# Side-chain chemistry at a minibinder interface with dihydroneopterin aldolase

The site on dihydroneopterin aldolase from Gammaproteobacteria posed a problem of mixed chemistry. Its strands presented phenylalanine and histidine rings, while nearby loops combined nonpolar side chains with lysines, an aspartate and exposed backbone. A binder had to cover the nonpolar surface while leaving polar groups with either water or a bonding partner.

Target sequence: MTKTAITSLQIRQLELRVHLGWPDIERQHEQTVLLDADIFFPAPPKACTTDHLDDTLCYSALINALREYLQTRKFHLIEHLTHEIYQLIRSHLPVKSHLTVRVTKHPEIQGLTGGIQFSYSDD

Starting minibinder, 63 residues: GLLDDSPEEEALVSSPEFQAATRAFEAIPDDSDSPEDRARMREFFRQLRLLFALRQRRQAQQQ

The two are predicted to dock like this:
């Protein structure tokens, strides 16, 4: 019995510089948020056997597109930021895939050591 | 060996639910946008994520 293959690509703790916050002062300055993304594919991408970049998702191009998108925009709420990031990543993926996006910010709130995270997922 | 599924993983893959979800998923056109096909994709990826979680737990225990 051969092992059933599971193919996933995970973006783990990618630092993004964003203008985010409900108060104007918070939003006017860049802050760092962390992006985590889990992407499941139905079968191994061809790159697994061809070792060819054209046969898989180009994560460098994806990350560059994301950073360019975020450079010129301001967001009030983490929910909206997360949804916009989800939409951009989703647009780079085939229909037959599963995407979960999680964005973490660290507001200065006493006792809040793990930050605030919002998650948006296919399902 | 280490590359083989565990009994738990093999039971999941062999289950009627996993097999039915796989067959339904394989039938979906690559460009489908129907609600019925989205439900089939949702169930397939739910099953796949369960398998992934089992494998991740086993690998973490083996260090």
């Amino acid at each position: 019995m051969t092992k059933t293959a599971i193919t996933s690509l995970q973006i783990r703790q990618l630092e993004l510089r964003v203008h985010l916050g409900w108060p104007d002062i918070e939003r006017q300055h860049e802050q760092t948020v962390l992006l985590d993304a889990d992407i499941f594919f139905p079968a191994p991408p061809k790159a697994c056997t061809t070792d060819h970049l054209d046969d898989t998702l180009c994560y460098s191009a994806l990350i560059n597109a994301l950073r360019e998108y975020l450079q010129t925009r301001k967001f009030h709420l983490i929910e909206h930021l997360t949804h916009e990031i989800y939409q951009l990543i989703r647009s780079h993926l085939p229909v037959k895939s599963h995407l979960t996006v999680r964005v973490t910010k660290h507001p200065e709130i006493q006792g809040l050591t793990g930050g605030i995270q919002f998650s948006y997922s296919d399902d | 060996g280490l590359l083989d599924d565990s009994p738990e993983e093999e039971a999941l893959v062999s289950s009627p639910e996993f097999q039915a979800a796989t067959r339904a998923f394989e039938a979906i056109p690559d460009d489908s946008d129907s609600p019925e096909d989205r439900a089939r994709m949702r169930e397939f990826f739910r099953q796949l994520r369960l398998l992934f979680a089992l494998r991740q737990r086993r690998q973490a225990q083996q260090q």

Every structure and binding outcome described here was computed, with no experimental measurement. In each round, a script made one swap in the working design, the best binder up to that point.

## 1. Phe52→Met

Phe52→Met, in the binder's third helix, was predicted to be neutral. Methionine lay against target Ile6 and Phe40, as the ring had. Binder Phe45 lost contact with target Phe40 and Lys96, and binder Arg55 with target Ile6, at no evident cost. A flexible nonpolar chain appeared adequate here, but offered no advantage, so Phe52 stayed.

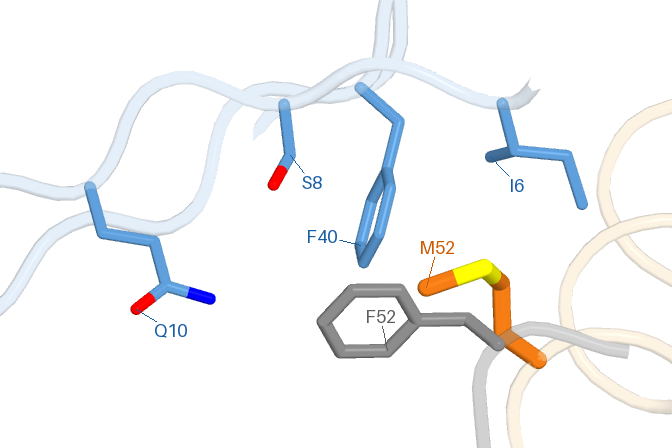
Phe52→Met, with the old side chain in gray, the new one in orange, and target Ile6, Ser8, Gln10 and Phe40 in blue. In every panel, a dashed line is a polar contact in that particular model; the description keeps to bonds found in a majority of the models.

## 2. Phe52→Thr

Phe52→Thr left the ranking essentially unchanged. The smaller, more polar threonine only grazed target Ile6 and Phe40, and binder Arg55 lost its contact with target Ile6. Together with the methionine result, this suggested that close packing at position 52 contributed little. The starting sequence remained the working design.

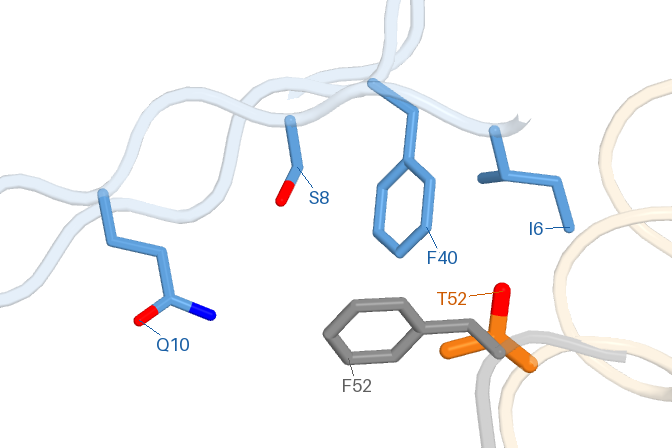
Phe52→Thr beside target Ile6, Ser8, Gln10 and Phe40.

## 3. Arg49→Phe

With Arg49→Phe, in the third helix, predicted affinity increased. Arginine had rested against target Phe40 and His98 and formed a hydrogen bond to the histidine. Phenylalanine kept both neighbors without that bond, while binder Phe45 lost contact with target Lys96. A ring plausibly suited this aromatic patch better than a charged group, which is costly to remove from water. The swap was carried forward.

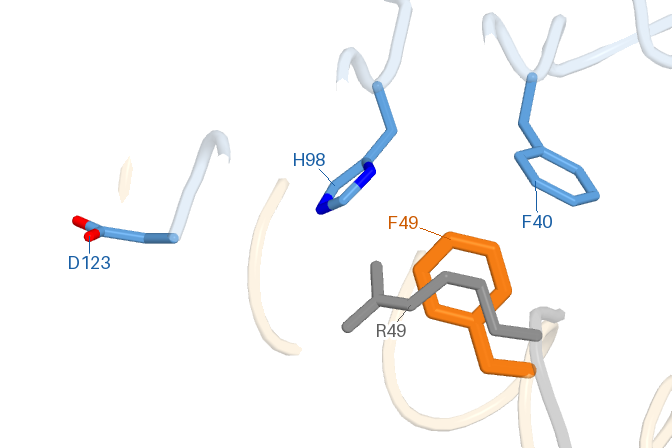
Arg49→Phe with target Phe40, His98 and Asp123.

## 4. Arg42→Ala

Arg42→Ala, earlier in the same helix, ranked higher and joined the working design. Both residues touched target Asp123, but arginine had formed no salt bridge with it despite their opposite charges. The contacts therefore did not explain the gain. Alanine's strong helix preference, or the removal of a long flexible chain, may have helped.

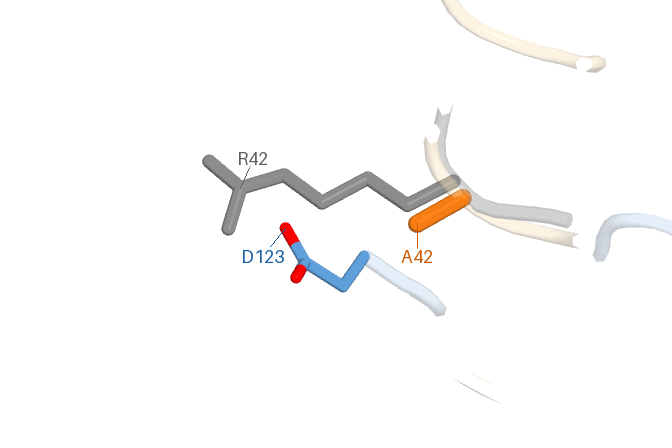
Arg42→Ala next to target Asp123.

## 5. Ser14→Glu

Ser14→Glu, in the first helix, made no appreciable difference to predicted binding. Neither residue contacted the target consistently, so the added charge presumably had no partner across the interface. Serine was retained.

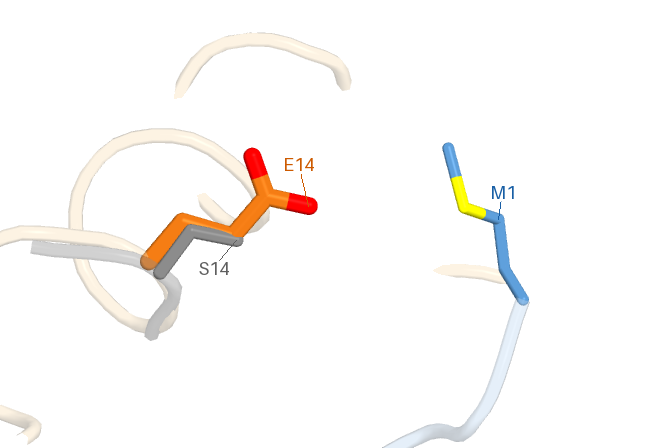
Ser14→Glu shown with target Met1.

## 6. Phe45→Gln

Phe45→Gln made the design far less likely to bind, by the model. From the third helix, phenylalanine had spanned target Phe40, Ser97 and His98. With glutamine, the binder could not be placed reliably. A polar amide was probably a poor substitute for the broad nonpolar ring, and the swap was discarded.

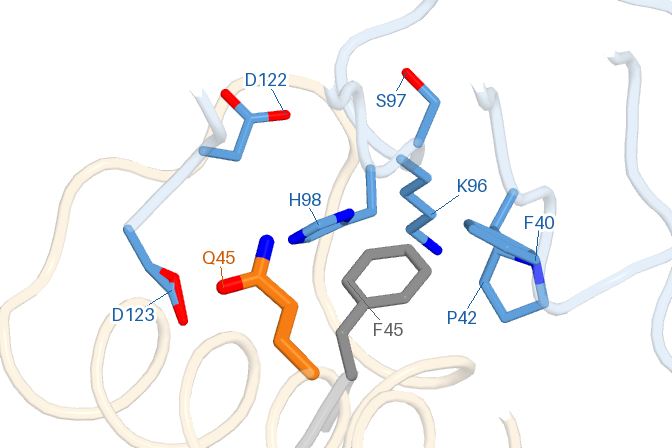
Phe45→Gln among target residues including Phe40, Pro42, Ser97 and His98.

## 7. Phe49→Arg

Phe49→Arg sharply decreased predicted affinity, and Phe49 was kept. The restored arginine still met target Phe40 and His98, but lacked its original hydrogen bond. Binder Phe45 regained contact with target Lys96, while binder Leu51 lost target Thr4. The direction agreed with round 3, supporting a preference for the ring. The effect was larger, possibly because the binder now carried Ala42.

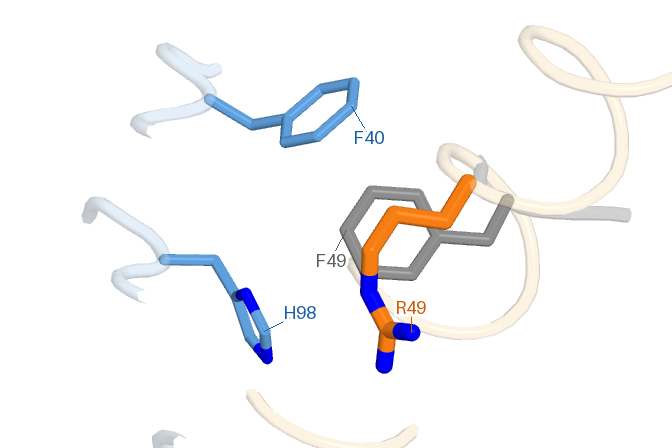
Phe49→Arg alongside target Phe40 and His98.

## 8. Arg55→Met

Arg55→Met, late in the third helix, was predicted to be deleterious. Arginine had donated a hydrogen bond to the backbone of target Thr4, whereas methionine, whose side chain cannot do so, merely brushed target Ile6. Binder Leu51 also lost target Thr4 and Ile6, and binder Phe45 lost target Phe40. The hydrogen bond may thus have steadied the packing along this helix. Arg55 stayed.

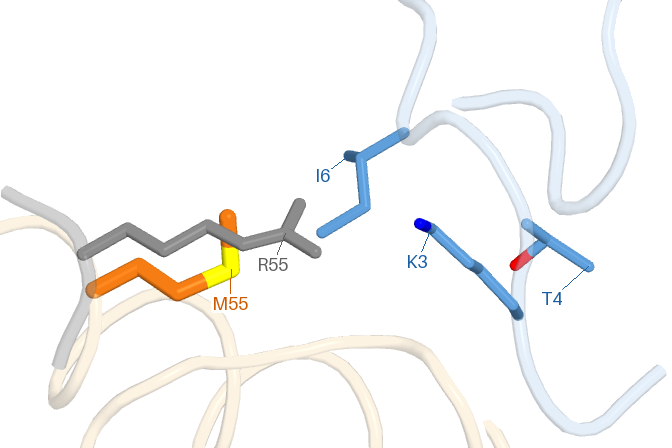
Arg55→Met near target Lys3, Thr4 and Ile6.

## 9. Phe45→Gly

Phe45→Gly ranked far lower and was not adopted. The side chain that had covered target Phe40, Ser97 and His98 was gone, and no dependable arrangement of the complex emerged. Glycine can destabilize a helix, but the similar result with glutamine pointed to loss of the ring as the shared cause.

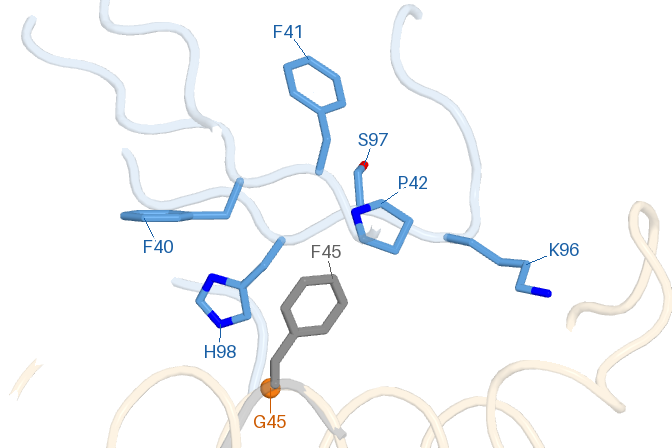
Phe45→Gly superimposed on the earlier design's pose, with target Phe40, Phe41, Pro42, Lys96, Ser97 and His98.

## 10. Phe45→Leu

After Phe45→Leu, predicted binding was much weaker. Leucine is nonpolar and favors helices, yet the ring's contacts with target Phe40, Ser97 and His98 again gave way to an uncertain binding geometry. Hydrophobicity alone seemed insufficient, suggesting a need for the ring's size or flat face. The working design kept Phe45.

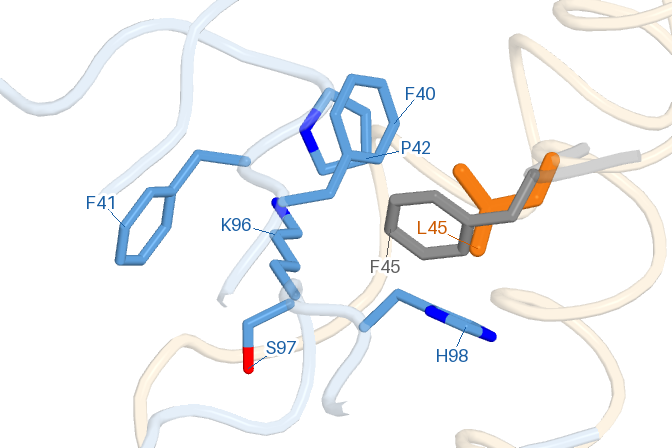
Phe45→Leu with target Phe40, Phe41, Pro42, Lys96, Ser97 and His98.

## 11. Phe25→Met

Phe25→Met, in the second helix, was predicted to be beneficial and was carried forward. Methionine preserved the contacts with target Pro42 and Lys96, including the backbone hydrogen bond to the lysine. The differences lay elsewhere: binder Asp30 gained a salt bridge with target Lys96, and binder Phe45 reached target Phe41 and Pro42. The slimmer, more flexible chain may have let its neighbors settle closer to the target.

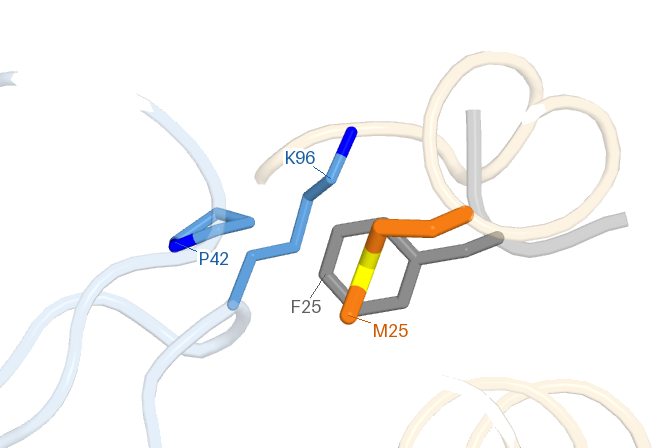
Phe25→Met beside target Pro42 and Lys96.

## 12. Glu26→Gln

Glu26→Gln, at the next position in that helix, ranked about level with the working design. Both side chains made only marginal contact with target Lys96, so the negative charge apparently contributed little. Glu26 remained.

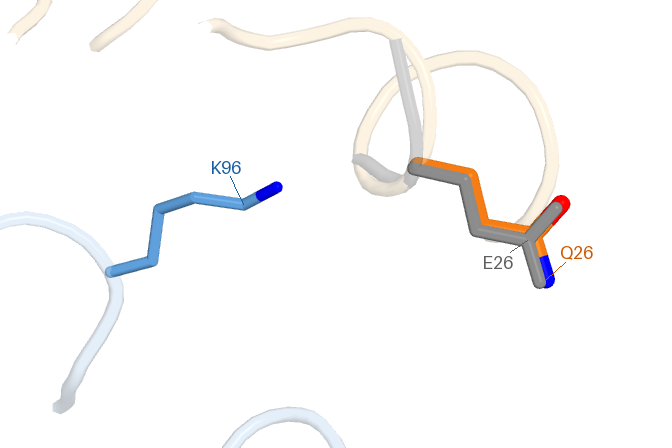
Glu26→Gln near target Lys96.

## 13. Asp30→Glu

Asp30→Glu, in the loop between the second and third helices, left predicted affinity about the same. Glutamate maintained the salt bridge to target Lys96, the flexible loop and lysine presumably accommodating its extra methylene group. Aspartate was kept.

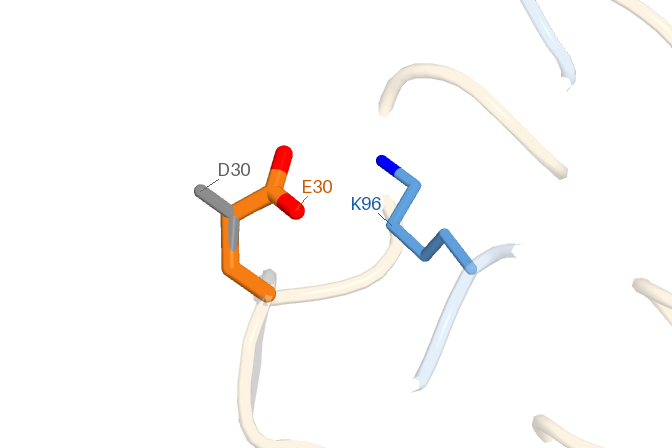
Asp30→Glu with target Lys96.

## 14. Phe45→Ser

Phe45→Ser was predicted to be strongly deleterious and was set aside. By this stage the ring touched target Phe40, Phe41, Pro42, Ser97 and His98. With small, polar serine, the binder's placement became unreliable. As with glutamine, glycine and leucine, the likely cause was the missing aromatic surface.

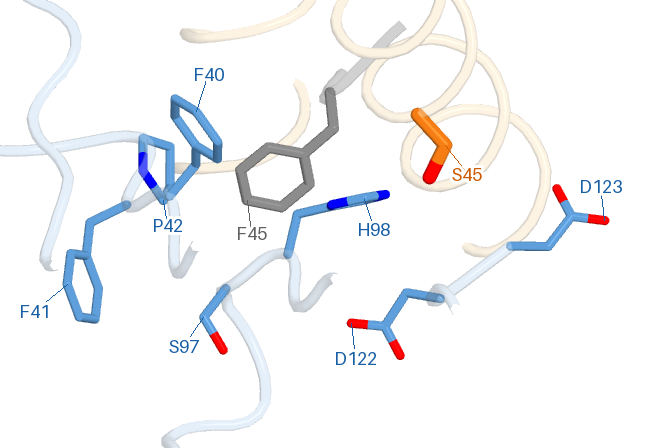
Phe45→Ser amid target residues including Phe40, Phe41, Pro42, Ser97 and His98.

## 15. Ile28→Asp

Ile28→Asp, in the loop after the second helix, greatly weakened predicted binding. Isoleucine had lain against target Lys96 and made a backbone hydrogen bond to it. Aspartate formed no lasting target contact, and the binder took up a different pose. Although an acid might have paired with the lysine, this position seemed to need nonpolar contact with it instead. Ile28 was retained.

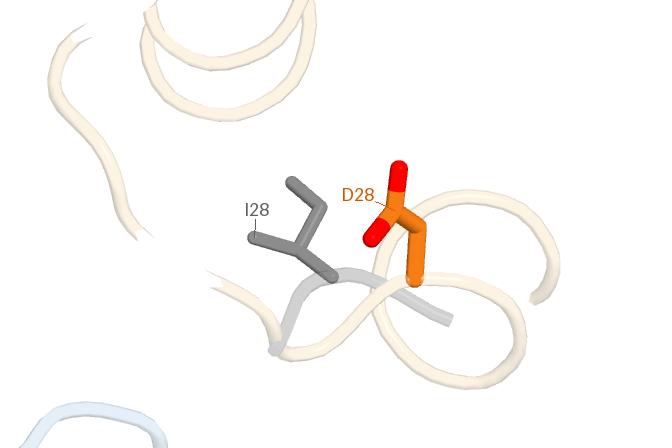
Ile28→Asp, with the earlier binder superimposed on the variant's pose.

## 16. Phe49→Asp

Phe49→Asp ranked lower, leaving the working design unchanged. The short, charged side chain lost the contacts with target Phe40 and His98, consistent with this patch favoring an uncharged ring. The contacts did not explain why the penalty was milder than for arginine in round 7, although the working designs differed.

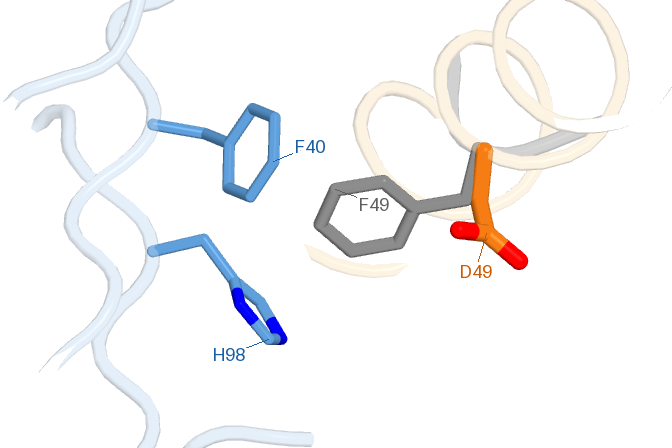
Phe49→Asp shown with target Phe40 and His98.

## 17. Phe44→Leu

With Phe44→Leu, in the third helix, predicted affinity decreased steeply. Leucine lost the ring's contact with target Pro42, and the binder shifted. Binder Met41 parted from target Val95, and binder Leu51 from target Thr4 and Ile6, while binder Arg38 came against the like-charged target Arg90. Aromatic rings often stack favorably on proline, and this pairing may have positioned the whole helix. The swap was rejected.

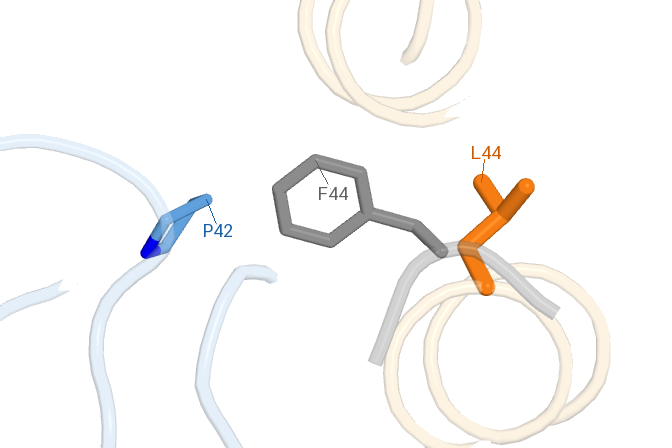
Phe44→Leu with target Pro42.

## The final design and the preferences of the site

The best design carried Phe25→Met/Arg42→Ala/Arg49→Phe. It ranked far higher than the starting binder, and its interface was predicted with confidence.

Final sequence: GLLDDSPEEEALVSSPEFQAATRAMEAIPDDSDSPEDRARMAEFFRQLFLLFALRQRRQAQQQ

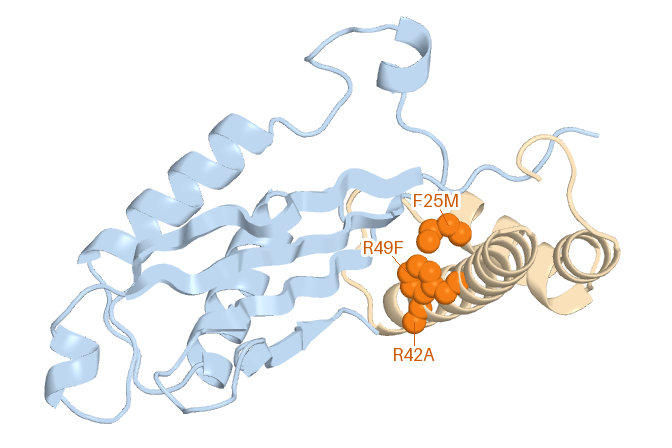
The final complex, with the target in pale blue, the binder in pale orange and the side chains that differ from the start as orange spheres.

The predictions favored an aromatic core on the binder's third helix: Phe44 against target Pro42, Phe45 across the surface around target Phe40 and His98, and Phe49 on those same two rings. Leucine was a poor replacement at 44 and 45, as were glycine and the polar residues tried at 45, and either charge at 49.

Around target Lys96, the predictions favored flexible methionine over phenylalanine at binder position 25, and nonpolar isoleucine over aspartate at 28. Either acid supplied the salt bridge from position 30. Elsewhere on the binder, alanine was preferred to arginine at 42, whereas position 55 favored arginine, which could hydrogen-bond to the backbone of target Thr4. Positions 14, 26 and 52 tolerated the swaps tried. By the model, the main things to avoid were removing the core rings, placing charge at their contacts or at position 28, and giving up the hydrogen-bond donor at 55.